Designing a minibinder against a GNAT family acetyltransferase

An exposed strand edge poses a double chemical problem: its backbone needs hydrogen-bond partners, while the side chains beside it need neighbors of suitable shape and polarity. The target here, an acetyltransferase (GNAT) family protein from Actinomycetes, offers such an edge next to a helix. A 64-residue binder pairs its fourth strand with that edge and brings its second helix alongside. All structures and outcomes are computed, and none has been tested by experiment.

Target sequence: MPAGTTAVLIDHHTRVGEFVIQLAPQHRGHGIGTEATHLTLDYAFHITALHCVHLSVLAPNLGAIRAYEHAGFRRIGERRRSGLWLGRRVNDILMDAVPEDFPGESRITAA

Starting binder: SPFEIEVRGPELPRSIVEPYPGVEVEREGDIYRVRFGPEVPVEDAAELVDILSRRYEAKLVVHF

The two are predicted to dock like this:
């Protein structure tokens, strides 16, 4: 059974992608998110040939932010009070990734 | 193990995918799930993904 799913929603005109991930609860916090994100960026840059992928993440979700950074995303800003965390308004952290920043080896091009 | 491309549209002509042996297409309503078998060269997958993502509303999907 898969531990989760990622997707990159492709804007038809700009070909910029929006990254989303869903993890089964039992797999959260085990490094799987970083690996899945990195693999998804690998496909997005080296098969789909996207030049930019972005996401937003709730500011209190420090673990997810760290995972995205390790996978190649960088923080670019924040959207104020756009999120809800435990009943409170919080900011969304905005992040993007570009092929020049892709960390480590590509499983697509390394063969 | 392989990624897939989901495209949305009323019709995905067979002539678009037919040149790429090892590619499977599954239709559910107006969604087409395009999968790449292990024998499909990376270059072929990249070419077909480029064609599909430029012509259709598309998303890359990875199961892990």
């Amino acid at each position: 059974m898969p531990a989760g799913t990622t997707a990159v929603l492709i804007d038809h005109h700009t070909r910029v992608g929006e990254f989303v991930i869903q993890l089964a609860p039992q797999h959260r916090g085990h490094g799987i998110g970083t690996e899945a994100t990195h693999l998804t960026l690998d496909y997005a840059f080296h098969i789909t040939a996207l030049h930019c992928v972005h996401l937003s993440v709730l500011a209190p979700n420090l673990g997810a932010i760290r995972a995205y950074e390790h996978a190649g995303f960088r923080r670019i800003g924040e959207r104020r009070r756009s999120g809800l965390w435990l009943g409170r308004r919080v900011n969304d952290i905005l992040m993007d990734a570009v092929p020049e920043d892709f960390p480590g080896e590509s499983r697509i091009t390394a063969a | 193990s392989p990624f897939e491309i989901e495209v949305r549209g009323p019709e995905l002509p067979r002539s678009i995918v037919e040149p790429y042996p090892g590619v499977e297409v599954e239709r559910e309503g107006d969604i087409y799930r395009v999968r790449f078998g292990p024998e499909v060269p990376v270059e072929d997958a990249a070419e077909l993904v480029d064609i599909l993502s430029r012509r259709y509303e598309a998303k890359l999907v990875v199961h892990f």

Each step makes one or more replacements in the working design, the best binder so far, and is compared with it.

Step 1. Problem: What does K59R do on the binder's fourth strand? Solution: The prediction is essentially unchanged, so K59 stays. Both long, positive side chains lie against target L9, which suggests that either stem serves. The loss of a backbone hydrogen bond between binder R54 and target H12 carries no evident cost.

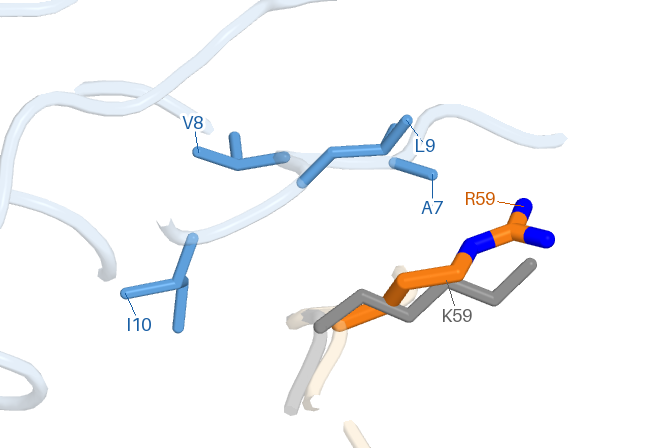
K59R near target A7, V8, L9 and I10, with the old side chain gray, the new one orange and the target's residues blue. Only one of the repeated predictions is pictured each time, with dashes for its possible hydrogen bonds; a bond that most other predictions lack is treated as absent in the text.

Step 2. Problem: How does L60R fare on the same strand? Solution: It is a far poorer predicted binder and is discarded. L60 pairs its backbone with target V8 and nestles against V8, Y43 and A44. Arginine yields no reliable pose, so its contacts cannot be read, but a long, charged side chain probably suits this largely nonpolar pocket badly.

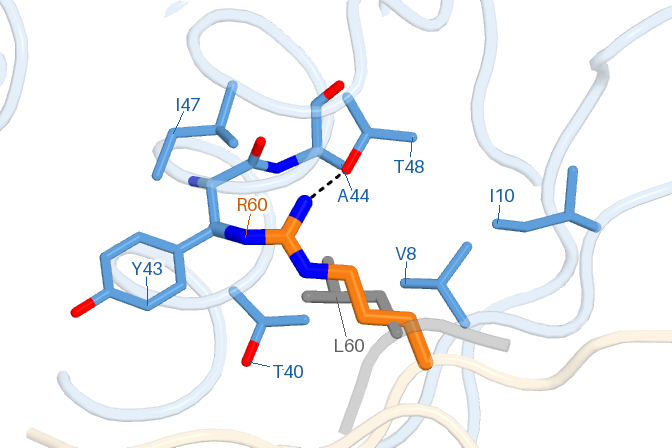
L60R with target V8, Y43, A44 and their neighbors.

Step 3. Problem: What follows from D50E in the binder's second helix? Solution: The variant scores level with the working design, and D50 stays. Either acid only grazes target R15, so the extra methylene adds no firm interaction.

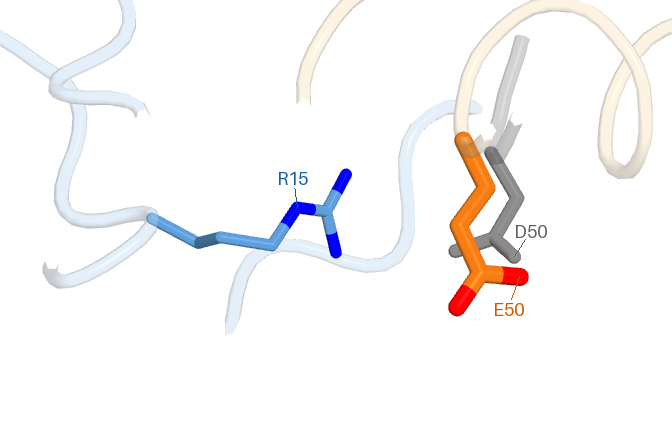
D50E beside target R15.

Step 4. Problem: What is the effect of V62Q on the fourth strand? Solution: It comes out behind in the prediction and is dropped. Glutamine keeps the backbone pairing with target T6 and adds hydrogen bonds to T6 and T40, but gives up valine's packing against T40 and Y43. The new bonds apparently fail to repay the lost packing and the cost of taking an amide out of water.

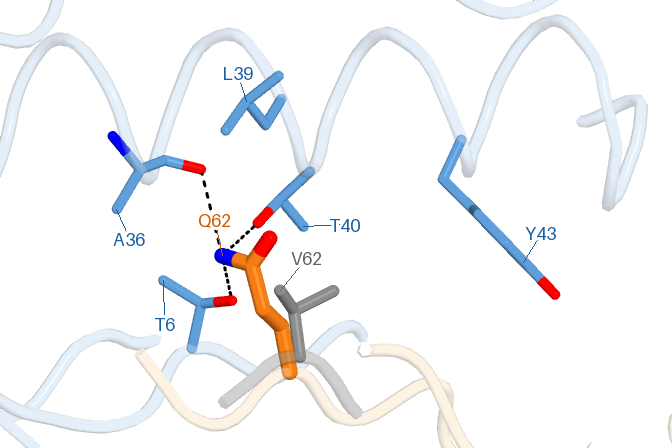
V62Q among target T6, L39, T40 and Y43.

Step 5. Problem: How does A58T, also on the fourth strand, compare? Solution: It is a better predicted binder and becomes the working design. Both residues pair their backbone with target I10, and the bond from binder R54 to target H12 disappears, so the contacts do not explain the gain. Threonine's greater preference for strands may contribute.

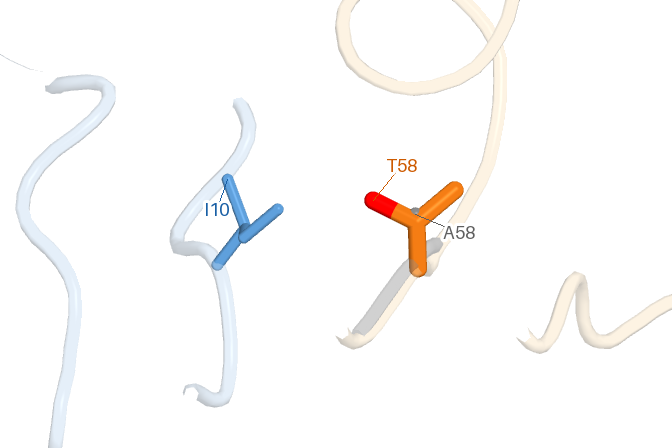
A58T beside target I10.

Step 6. Problem: What happens with L60V? Solution: It is predicted to destabilize the complex, so L60 stays. The backbone still pairs with target V8, and binder R54 regains its bond to target H12, but the side chain trades V8, Y43 and A44 for T48 alone. Valine seems too short to fill the pocket.

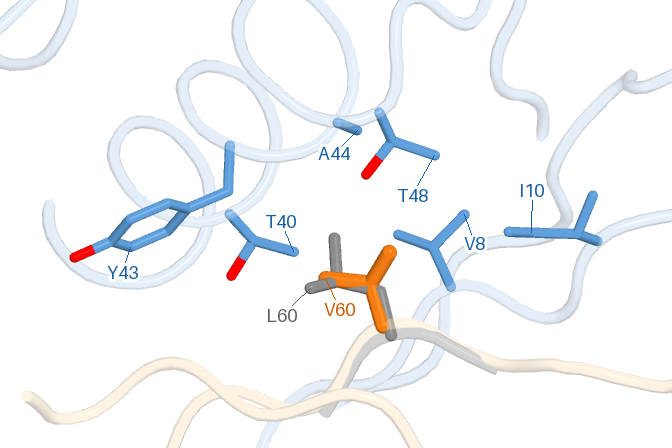
L60V with target V8, Y43, A44 and T48.

Step 7. Problem: And with L60F? Solution: This variant scores far below the working design and is discarded. Phenylalanine retains the backbone pairing and touches target Y43, but loses the packing on V8 and A44. A broad, rigid ring probably cannot settle where leucine does.

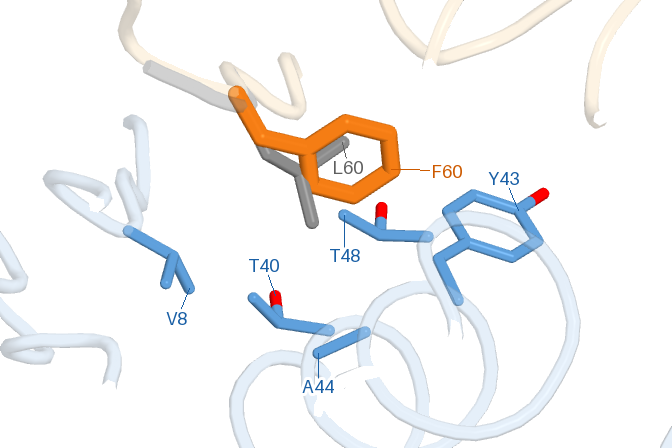
L60F with target V8, T40, Y43 and A44.

Step 8. Problem: Where does L60I land? Solution: It roughly ties in the prediction, and L60 is retained. Isoleucine preserves the backbone pairing and the packing on target V8 and A44, exchanging Y43 for I10 and T48. Elsewhere, binder R54 bonds to target H12 again and binder P2 leaves target Y43. The four replacements tried here suggest that the pocket selects an aliphatic side chain of leucine's size.

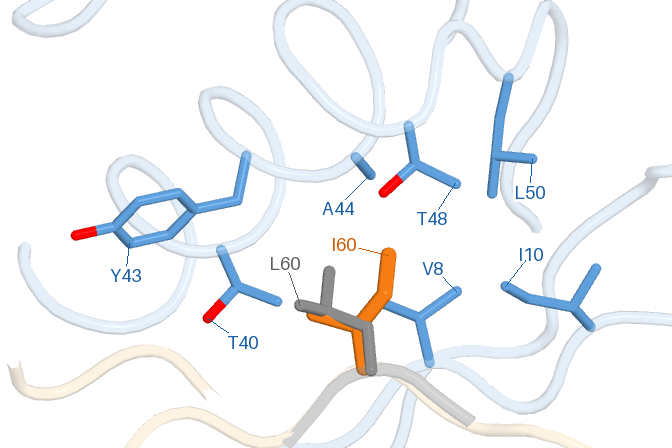
L60I with target V8, I10, Y43, A44 and T48.

Step 9. Problem: What does S53I do in the second helix? Solution: It is predicted to stabilize the complex and is carried forward. Serine touches target I10 and hydrogen-bonds to R15, whereas isoleucine packs against I10, H12, R15 and T48. Covering this wider patch appears to outweigh both the lost bond and a lost contact between binder A46 and target I47.

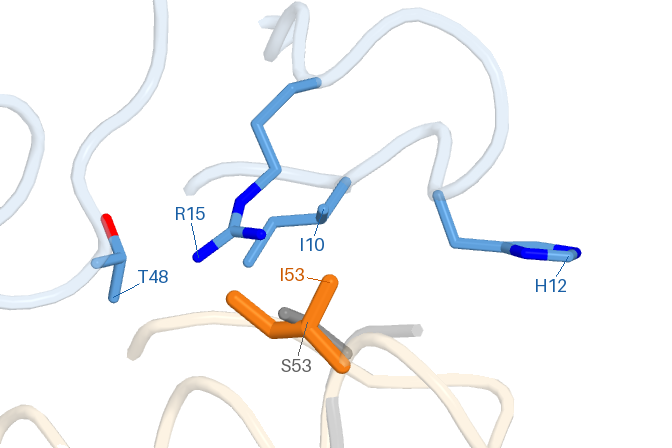
S53I among target I10, H12, R15 and T48.

Step 10. Problem: How does I53F fare at that position? Solution: It comes out far behind in the prediction, so I53 stays. The ring keeps target I10 and H12 but loses R15 and T48, while binder V62 slips off target L39. The extra bulk may disturb how the whole binder sits.

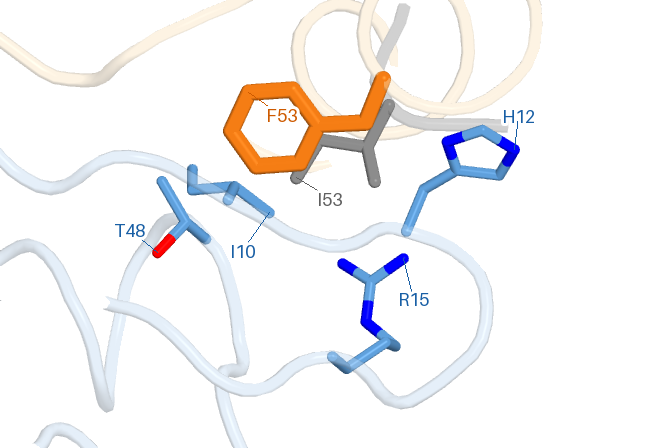
I53F among target I10, H12, R15 and T48.

Step 11. Problem: What results from combining A46S and I53V in the helix with T58V and L60F on the strand? Solution: The combination is a much poorer predicted binder, and none of it is kept. S46 gains a hydrogen bond to the backbone of target I47, and V58 pairs with I10, but V53 loses H12 and T48, and F60 loses A44. Binder K59 gains target A7, while binder V49 and V62 lose target I47 and L39, respectively. L60F is a plausible culprit given step 7, though the replacements cannot be separated here.

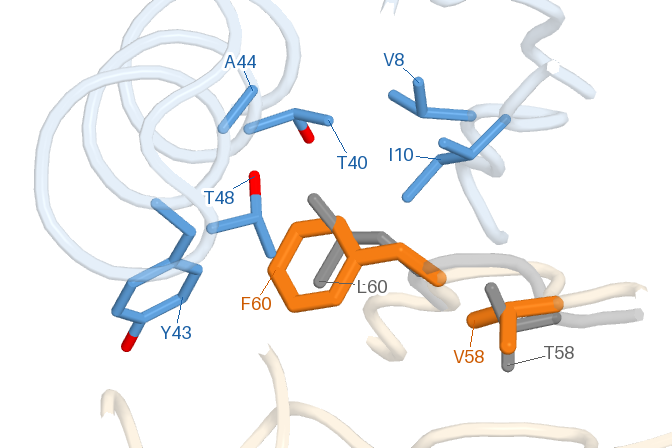
L60F and T58V with target V8, I10, Y43, A44 and T48.

Step 12. Problem: What is the effect of V49A in the second helix? Solution: It scores above the working design and takes its place. Valine touches target I47 and T48; alanine keeps only T48, while binder A45 now reaches I47. The smaller residue may let the helix settle more comfortably, and alanine also favors helices more than valine does.

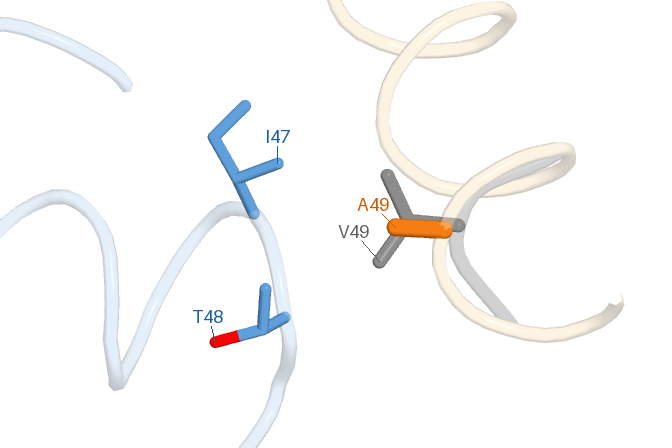
V49A beside target I47 and T48.

Step 13. Problem: How do E4D on the first strand, R35H on the third, and V62L and H63N on the fourth perform together? Solution: The set comes out ahead in the prediction, and all four are adopted. Positions 4 and 35 have no lasting target contact before or after. L62 keeps the pairing with target T6 and the packing on L39 and Y43, though not T40. N63 hydrogen-bonds to target T5, which histidine only brushes. Binder S1 gains a backbone hydrogen bond to target Y43, while binder P2 and A45 lose target Y43 and I47, respectively. No single replacement can take the credit.

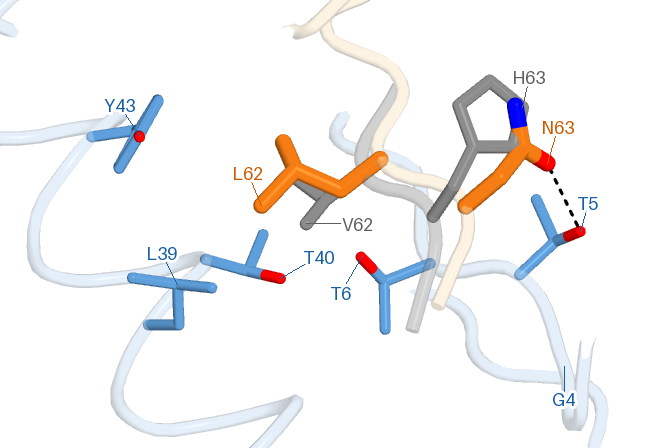
V62L and H63N with target T5, T6, L39, T40 and Y43.

Step 14. Problem: What does N63D change? Solution: The predicted binding is about the same, and N63 stays. Amide and acid both hydrogen-bond to target T5, so the charge seems to matter little. Binder F64 also picks up target I21, without evident benefit.

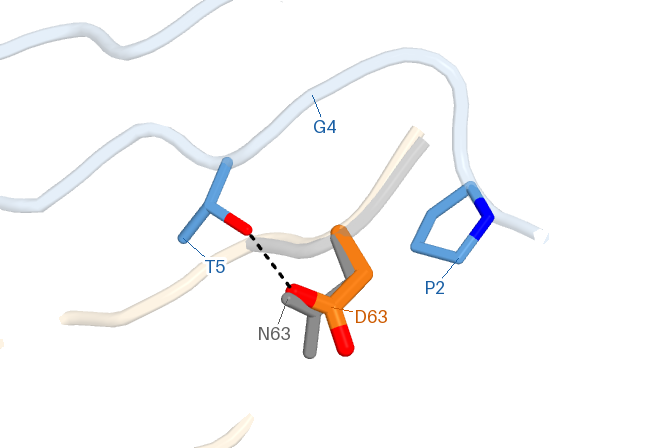
N63D near target P2, G4 and T5.

Step 15. Problem: How does A45G compare in the second helix? Solution: The prediction hardly moves, and A45 is kept. Both residues merely skim target I47, so the methyl group probably contributes little to the interface.

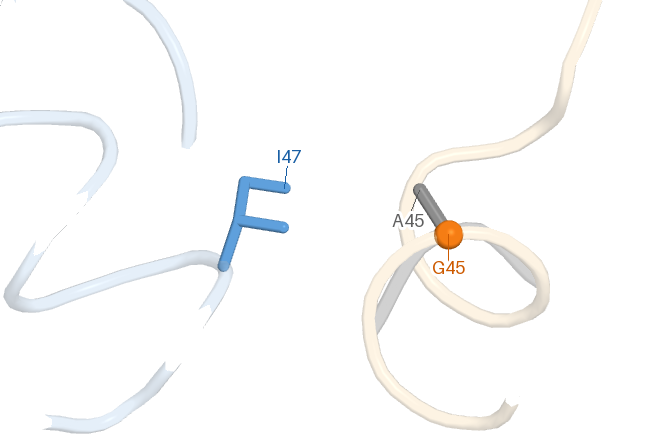
A45G beside target I47.

Step 16. Problem: What comes of S1L at the N-terminus together with H35R, T58S and N63H on the strands? Solution: The set scores on a par with the working design and is not adopted. L1 keeps the backbone bond to target Y43 and adds packing on L39. Position 35 still has no steady target contact, S58 still pairs with I10, and H63 bonds to T5. Binder F64 gains target L39 but stops packing on A3, G4 and T5. Gains and losses may cancel.

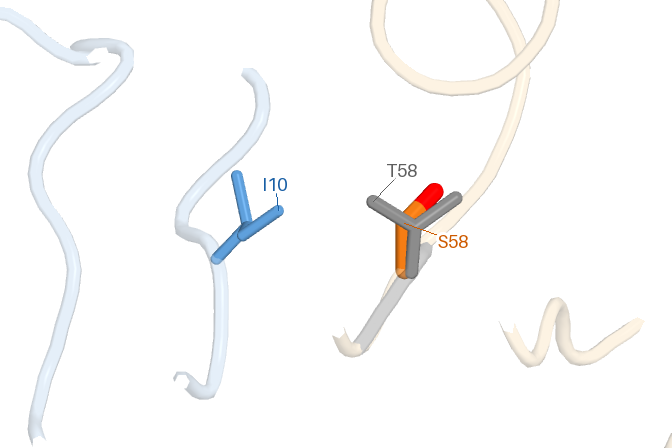
T58S beside target I10.

The best design is the one from step 13, which carries E4D, R35H, V49A, S53I, A58T, V62L and H63N. It is a far better predicted binder than the start, and its interface is modelled with confidence.

Final binder: SPFDIEVRGPELPRSIVEPYPGVEVEREGDIYRVHFGPEVPVEDAAELADILIRRYETKLVLNF

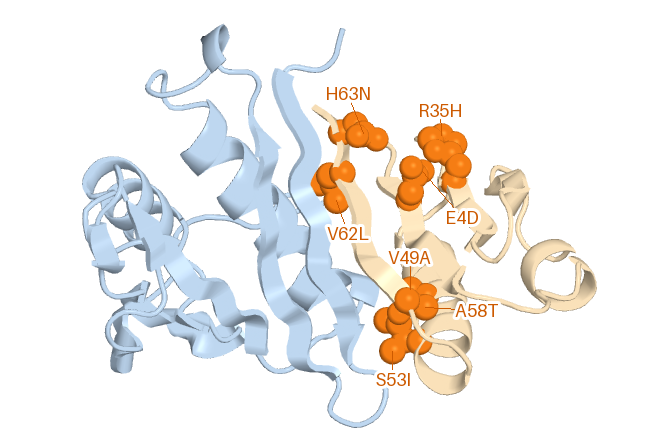
The whole final complex, with the target pale blue, the binder pale orange and the side chains that differ from the start as orange spheres.

Against this target, the predictions favor a strand whose backbone at binder positions 58, 60, 62 and 64 pairs with target I10, V8, T6 and A3/G4, respectively. Along it, they favor threonine over alanine at 58, leucine or isoleucine at 60 against target V8 and A44, and a nonpolar side chain at 62 against L39 and Y43. Position 63 accepts several polar partners for T5. Binder F64 lies against target L23, I32 and A36, and binder F3 against Y43 and I47, though neither is varied here.

In the binder's helix, the predictions favor isoleucine at 53, spanning target I10, H12, R15 and T48, and a small alanine at 49. They argue against phenylalanine at 53 or 60, arginine or valine at 60, and glutamine at 62. At the well-packed positions, nonpolar side chains of the appropriate size appear to count for more than added bulk or extra hydrogen bonds.